The surface that the nanobody covered on its target, a DUF1922 domain-containing protein from Thermoprotei, consisted of a strand and a neighbouring helical stretch. It offered backbone groups for hydrogen bonding and a patch of isoleucine and leucine side chains, bordered by charged residues, most of them positive. All structures and binding effects described here came from computation rather than experiment.

Target sequence: MYLIIACPRCGNYSVVRDTAKTHQCPYCGYVMRIEEASIIARAKNGKEARELILKLKTPRELRKRP

Starting nanobody: EVQLVESGGRLVRTGGSLRLSCAASGFTFSGPSFGWFRQAPGKEREVVAAIDASGGSTWHADFVKGRFTISRDNAKNTVYLQMNSLKPEDTAVYYCAAVSISSFALLPELYDYWGQGTQVTVSS

Predicted complex (target, then binder):
């Protein structure tokens, strides 16, 4: 399982395994405990996690609506 | 065509209970994950609860913990929100939303399909 999280310092999104205890934000370098992070979604595998990150980074008006 | 249709919203008294239903149709794959969201006038839409594709894993916001329960009946393609111990601050339009992932999401931006909403009003 993977978690999509928001960095408590800069707010950027990244992916961690649900077994991780710490994570370094790839954007600002802050080393966080996973308990400090905001959980945005849970994903079953890495492909699903990456797809969710891409959606978060794509402005809503540019994504295809149902 | 994917459709989500909420029902069950009405006026209830403080302390009362409601069950909201979301009938889902038109999905071309085995079950999406679902979330319930709410929006009060002048406020941003906020996640209330979420449920994974199988129904085995759920999440509830702290402000509803112990009072609301999300569930699903995959045979009926229906998602429920059981709302107990209702308070005036629960007054809002409640939306069902879906996304094609196996687990669940907690931000509205991640959901591709939305229902029309059902009004819940809790009086004192």
């Amino acid at each position: 399982m993977y978690l999509i999280i928001a960095c408590p310092r800069c707010g950027n999104y990244s992916v961690v395994r649900d077994t991780a205890k710490t994570h370094q934000c790839p954007y600002c370098g802050y080393v966080m405990r996973i308990e400090e992070a905001s959980i945005i979604a849970r994903a079953k595998n890495g492909k699903e996690a990456r797809e969710l990150i891409l959606k978060l980074k794509t402005p809503r008006e540019l994504r295809k609506r149902p | 065509e994917v459709q989500l249709v909420e029902s069950g919203g009405r006026l209830v008294r403080t302390g009362g209970s409601l069950r909201l239903s979301c009938a889902a149709s038109g999905f071309t794959f085995s079950g999406p994950s679902f979330g319930w969201f709410r929006q009060a006038p002048g406020k941003e839409r906020e996640v209330v609860a979420a449920i994974d594709a199988s129904g085995g894993s759920t999440w509830h916001a702290d402000f509803v913990k112990g009072r609301f329960t999300i569930s699903r009946d995959n045979a009926k393609n229906t998602v429920y929100l059981q709302m107990n111990s209702l308070k005036p601050e629960d007054t809002a339009v409640y939306y069902c939303a879906a996304v094609s992932i196996s687990s669940f999401a907690l931000l509205p931006e991640l959901y591709d399909y939305w229902g029309q909403g059902t009004q819940v009003t809790v009086s004192s």

Residues are numbered sequentially along each chain, not by an antibody scheme. The starting binder relied on CDR3. Its F104 and L106 formed backbone hydrogen bonds with R42 and I40 of the target strand, while its I101 and L110 rested against the helical face around target L52. Binder S102 hydrogen-bonded to target E48, and binder D112 formed a salt bridge with target K55. Each candidate carried substitutions in the binder and was compared with the template, the best design up to that point.

The first candidate, V99P+S103T+F104Y+Y113R, ranked worse than the starting design. Binder S103 and F104 had both hydrogen-bonded to the backbone of target R42, whereas V99 and Y113 had little or no contact. Proline can restrict a loop's shape, but no reliable pose emerged to show which substitution was responsible.

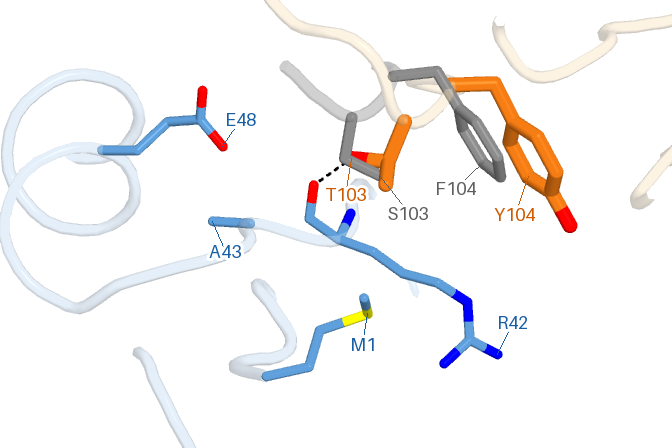
S103T and F104Y near target R42, A43 and E48, with old side chains in gray, new ones in orange and target residues in blue. Each close-up shows one of several predicted models, with close polar atoms joined by dashes; the text counts only contacts that most of the models share.

V99M alone was predicted to improve binding. Valine had only grazed target K55, while the longer, flexible methionine reached target L52, plausibly covering more of the hydrophobic patch. Nearby, binder I101 gained contact with target E51, and the hydrogen bonding of S102 and S103 shifted toward target K44. This candidate became the template.

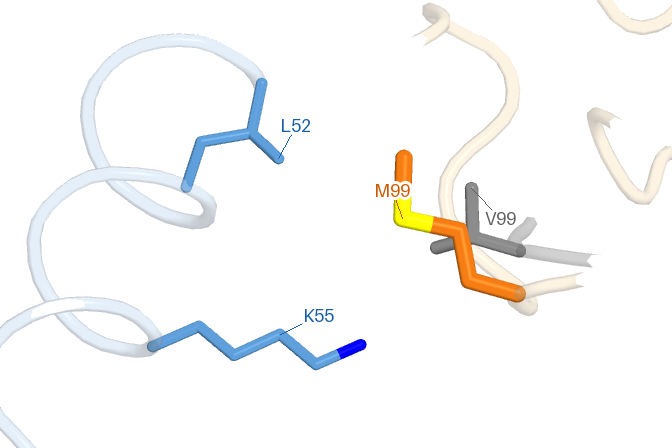
V99M beside target L52 and K55.

I101N+L106Y+L107I+D112Y ranked far worse. It put a polar residue where I101 had lain against target E48, E51 and L52, changed both leucines touching target I40, and removed the charge that paired with target K55, R60 and R63. The binder could not be placed with confidence, so any of these changes may have mattered.

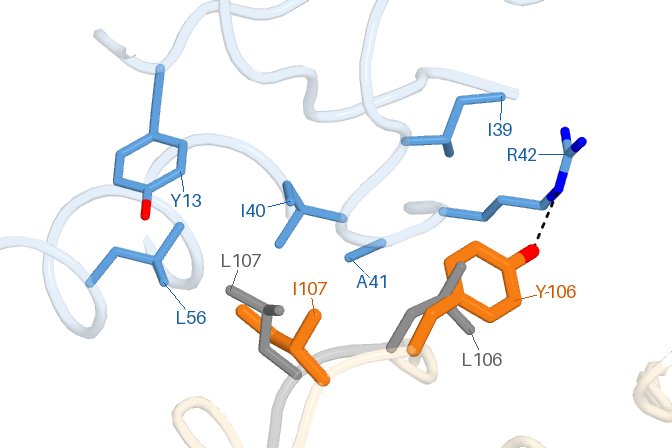
L106Y and L107I near target I39, I40, A41 and R42.

P32Y left the ranking about the same. Neither proline nor tyrosine at this CDR1 position made a lasting contact with the target, and the substitution was not kept.

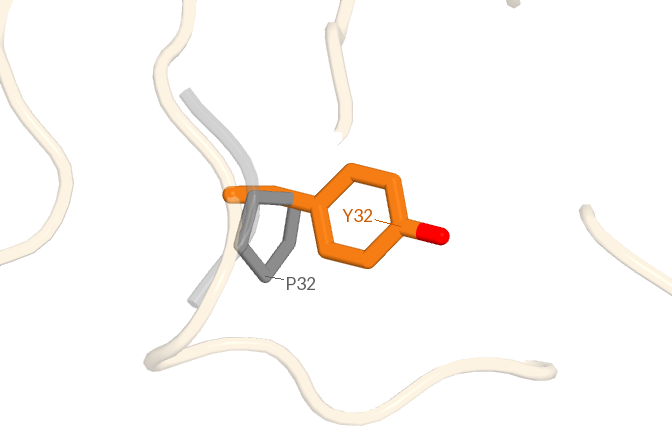
P32Y, with no target residue close enough to be drawn.

F104I+L107K was predicted to stabilize the complex. Isoleucine kept the backbone hydrogen bond to target R42 without phenylalanine's packing against that residue. Lysine still lay against target I40, as the hydrocarbon portion of its side chain allows. In CDR2, binder D52 gained a salt bridge with target K44, which lost its hydrogen bonds to binder S102 and S103. This comparison could not divide the credit, and both substitutions entered the template.

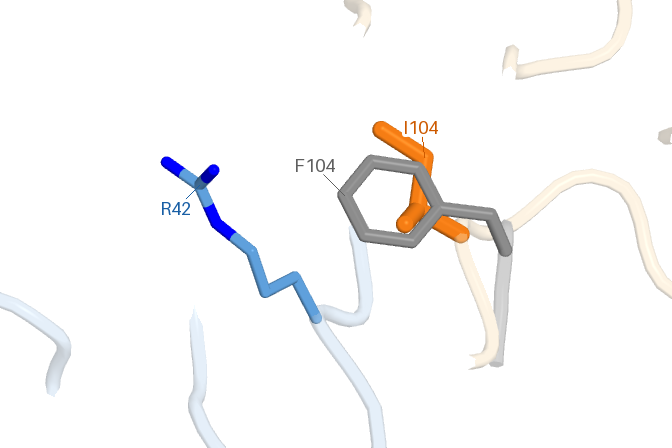
F104I beside target R42.

A105G+L106K+E109D+D112N was expected to hurt greatly. In the template, L106 had covered target I39 and I40, and D112 had paired with target K55 and R63. Adding a positive charge and removing a negative one may have suited this basic surface poorly, and glycine may have loosened the loop, but there was no dependable pose to check either idea against.

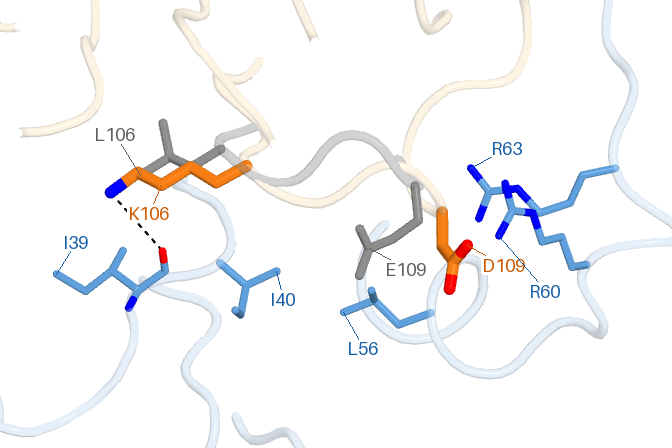
L106K and E109D with target I39, I40, L56, R60 and R63.

With S103E+K107I, predicted binding was essentially unchanged. Serine had hydrogen-bonded to target E48. Glutamate made broader contact and a salt bridge with target K44, but it also brought its negative charge near E48, which lost its contacts with binder I101 and S102. Gains and losses may have cancelled. Position 107 touched target I40 with either side chain, and the template was retained.

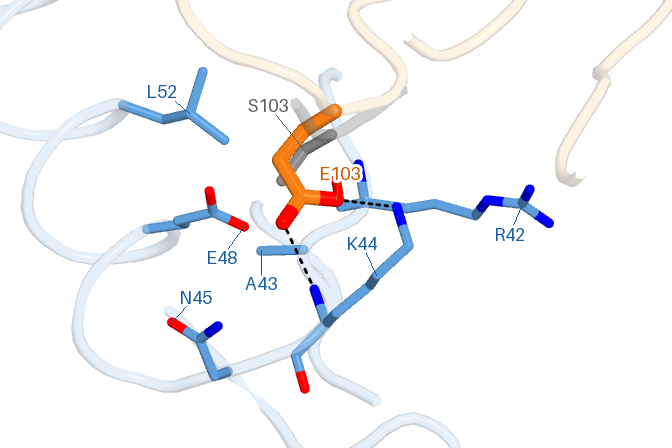
S103E among target A43, K44, E48 and L52.

On its own, A105I ranked lower. Alanine had only brushed target I40 and A41, and isoleucine reached target L52. However, binder M99 shifted from L52 to target K55, I101 left target E51, and L110 lost its backbone hydrogen bond to K55. Among these particular neighbours, the larger side chain seems to have disturbed more than it added.

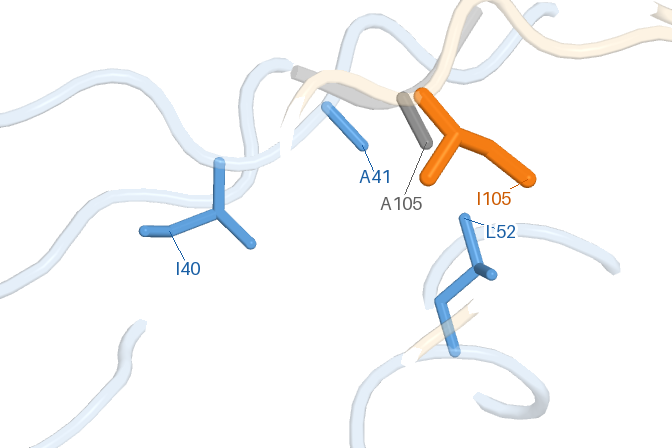
A105I near target I40, A41 and L52.

M99Q+E109Q was predicted to impair binding. Position 99 traded hydrophobic contact with target L52 for a hydrogen bond to target K55. Binder Q109 kept the backbone hydrogen bond to target R63, added a hydrogen bond to target Y13 and touched target L56. New hydrogen bonds must repay the cost of shedding water, and these perhaps did not offset the lost packing and negative charge.

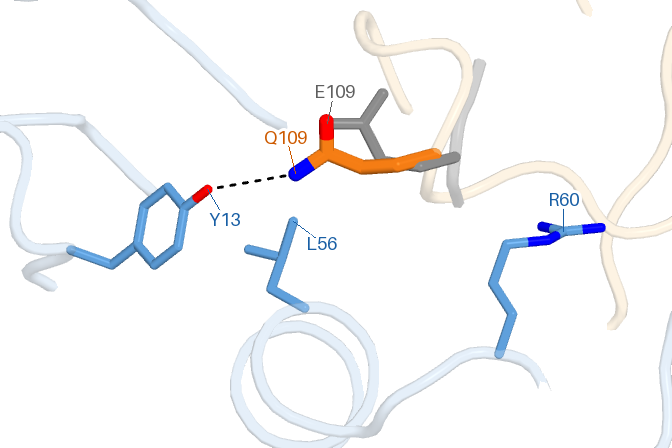
E109Q with target Y13, L56 and R60.

A large drop in rank followed M99Y+Y111Q. Methionine had rested on target L52, and Y111 had used its backbone to hydrogen-bond to target R60. A rigid ring may have fitted poorly at 99, or the ring at 111 may have supported the loop, but the modelled complex was too uncertain to tell.

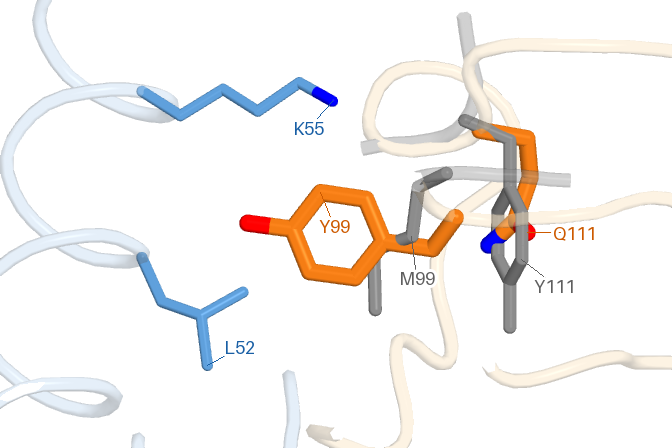
M99Y and Y111Q with target L52 and K55.

M99V+A105W+L106A+D112W was predicted to destabilize the complex severely. It shortened the side chains that had met target L52, I39 and I40, while placing bulky tryptophans at a small alanine site and at the aspartate paired with target K55 and R63. No trustworthy pose was found, and the effects could not be separated.

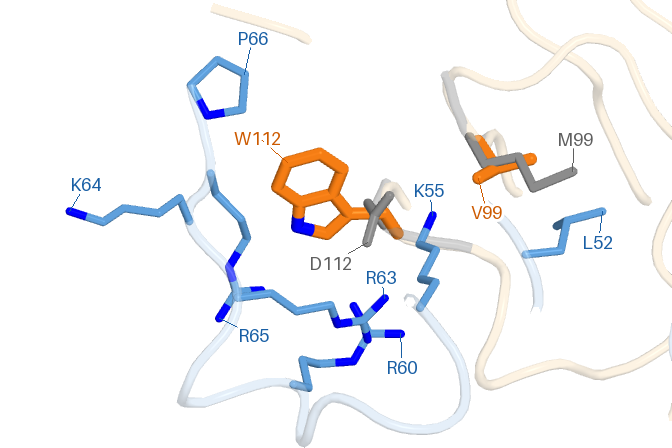
D112W and M99V laid onto the template's pose, near target L52, K55, R60 and R63.

S102K+E109W ranked about level with the template. Lysine gave up serine's hydrogen bond to target E48, and tryptophan leaned on target L56 while position 109 lost its backbone hydrogen bond to target R63. Binder M99 also slipped off target L52. The new nonpolar contact may have balanced these losses, and neither substitution was carried forward.

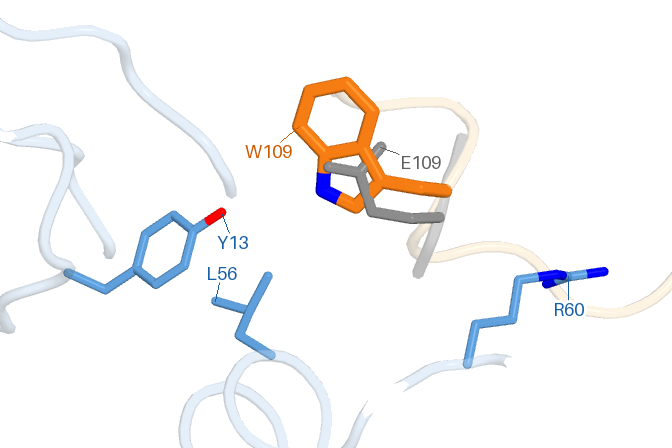
E109W beside target Y13, L56 and R60.

The single substitution D112F was expected to hurt badly. Aspartate had formed salt bridges with target K55 and R63, whereas phenylalanine found no steady partner, and binder L110 lost its backbone hydrogen bond to K55. Because nothing else was substituted, this was good evidence that the basic end of the site favored an acidic residue. It also fitted the large setbacks of earlier candidates that had replaced D112.

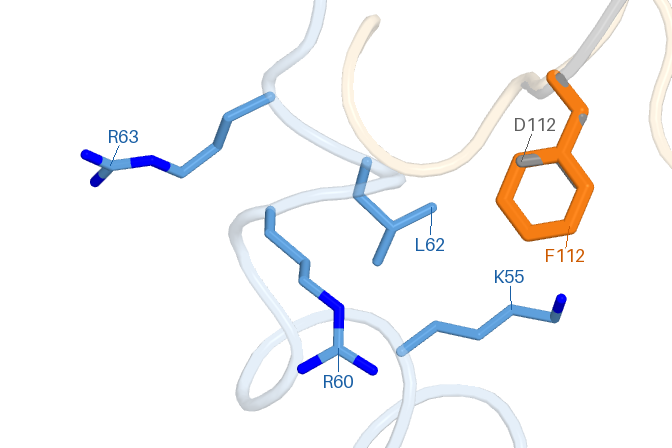
D112F near target K55, R60 and R63.

D52Q+T58W+A105Y+L110F ranked far lower. Binder D52 had paired with target K44, T58 and A105 had just skimmed the strand, and L110 had nestled against target L52, K55 and L56. Losing a charge while adding several aromatic rings could have disrupted both attraction and fit, although no convincing pose was available to show how.

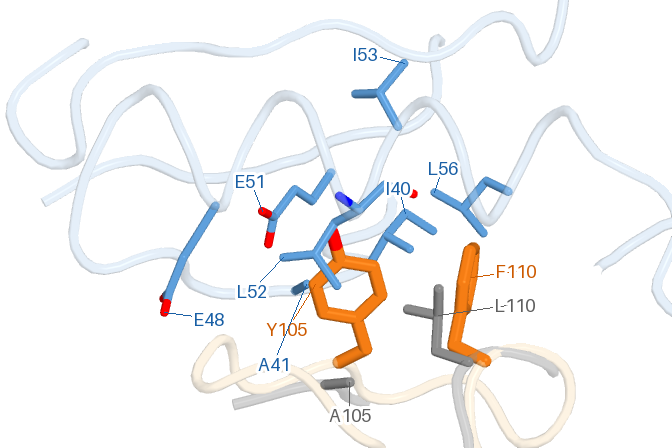
L110F and A105Y laid onto the template's pose, near target I40, A41, L52 and L56.

S102D+L106F+L110Y+Y111F was predicted to impair binding. The rings at 106 and 110 touched more of the target than the leucines had, with F106 extending to target A41 and R42, and Y110 to target I40 and A41. Binder D102 gained a salt bridge with target K44 but sat near the like charge of target E48. Meanwhile, position 111 lost its backbone hydrogen bond to target R60, and M99 left target L52. Broader contact in one place did not ensure a better interface overall.

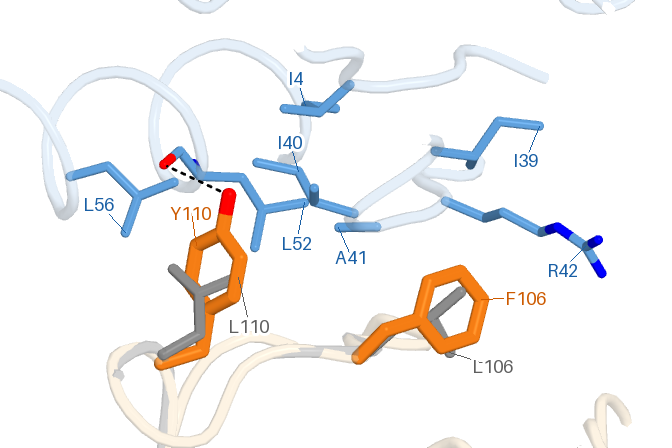
L110Y and L106F with target I39, I40, A41, R42, L52 and L56.

P32Y+S100N+A105V ranked higher and became the template. Positions 32 and 100 had no steady target contact before or after, and valine added only a light touch on target L52 to those alanine had made on the strand. Elsewhere, binder M99 gained contact with target K55 and S102 with target K44, while L110 left L52 and D112 lost its salt bridge to target R63. These mixed changes did not clearly explain the gain.

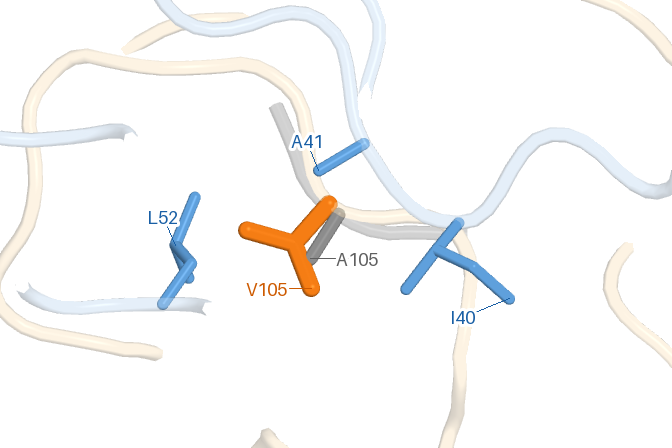
A105V near target I40, A41 and L52.

I104F, which restored the starting residue, ranked far worse. The backbone hydrogen bond with target R42 persisted and the ring again lay against that arginine, so the contacts did not account for the drop. One possibility is that β-branched isoleucine better supports the extended backbone needed for strand pairing. The result suggested that F104I had contributed to the earlier gain from F104I+L107K.

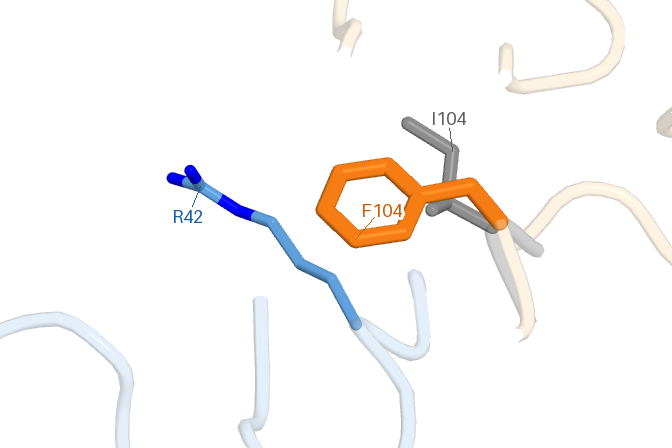
I104F beside target R42.

D52N+G56D+V105I+L110I was expected to help, and it was adopted. Within CDR2, the salt bridge to target K44 passed from position 52 to the new D56, and binder W59 came to rest on target R42. Binder I105 settled against target L52 as M99 left it, while I110 gave up leucine's contacts with target K55 and lay against target I40 and L56. The backbone of binder N100 now hydrogen-bonded to K55. Isoleucine at 105 had ranked lower in an earlier template, so its new neighbours may have accommodated it better, or the other substitutions may have outweighed a cost.

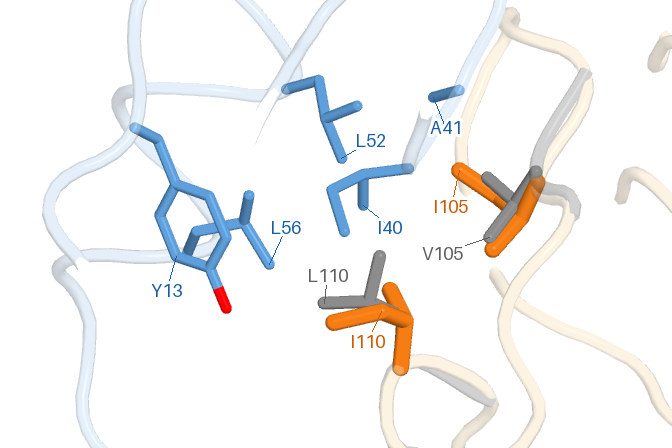
L110I and V105I near target I40, A41, L52 and L56, with the old binder laid onto the new pose.

This candidate was the best overall. It ranked far better than the starting nanobody, had a confidently predicted interface, and differed from the start by P32Y+D52N+G56D+V99M+S100N+F104I+A105I+L107K+L110I.

Final nanobody: EVQLVESGGRLVRTGGSLRLSCAASGFTFSGYSFGWFRQAPGKEREVVAAINASGDSTWHADFVKGRFTISRDNAKNTVYLQMNSLKPEDTAVYYCAAMNISSIILKPEIYDYWGQGTQVTVSS

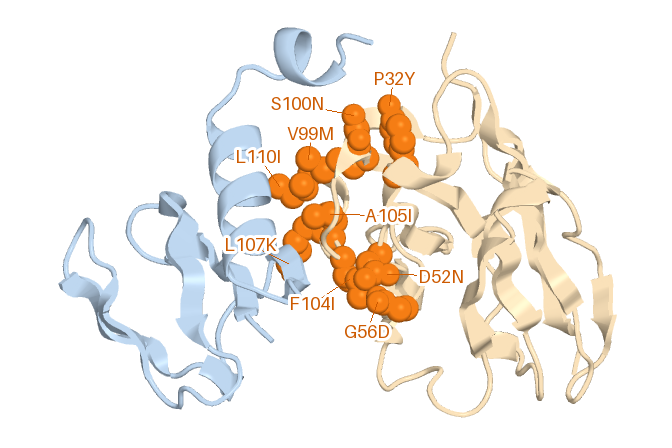
The whole final complex, with the target in pale blue, the binder in pale orange and the side chains that differ from the start as orange spheres.

Taken together, the predictions favored a CDR3 that paired with the target strand through the backbones of positions 104 and 106. Isoleucine was strongly preferred to phenylalanine at 104. Leucine remained the best-supported choice at 106, although its replacements were tested only in combinations, while 107 reached target I40 as leucine, isoleucine or lysine. Over the target's I40, L52 and L56 and the adjoining K55, the favored binder side chains were nonpolar and nonaromatic: methionine at 99 and isoleucine at 101, 105 and 110, with I105 supported only in the company of other substitutions.

Around that core, the predictions favored acidic residues facing the target's positive charges. The clearest case was binder D112, which finally paired with target R60 and R63, and the leading designs also placed a CDR2 aspartate against target K44. The changes to avoid were removing the charge at 112, restoring phenylalanine at 104 and, on the weaker evidence of combined substitutions, putting aromatic rings at 99, 105, 106 or 110. Candidates with an acid at 102 or 103 brought no predicted gain, so negative charge appeared most useful where it could reach the target's lysines and arginines without approaching its E48.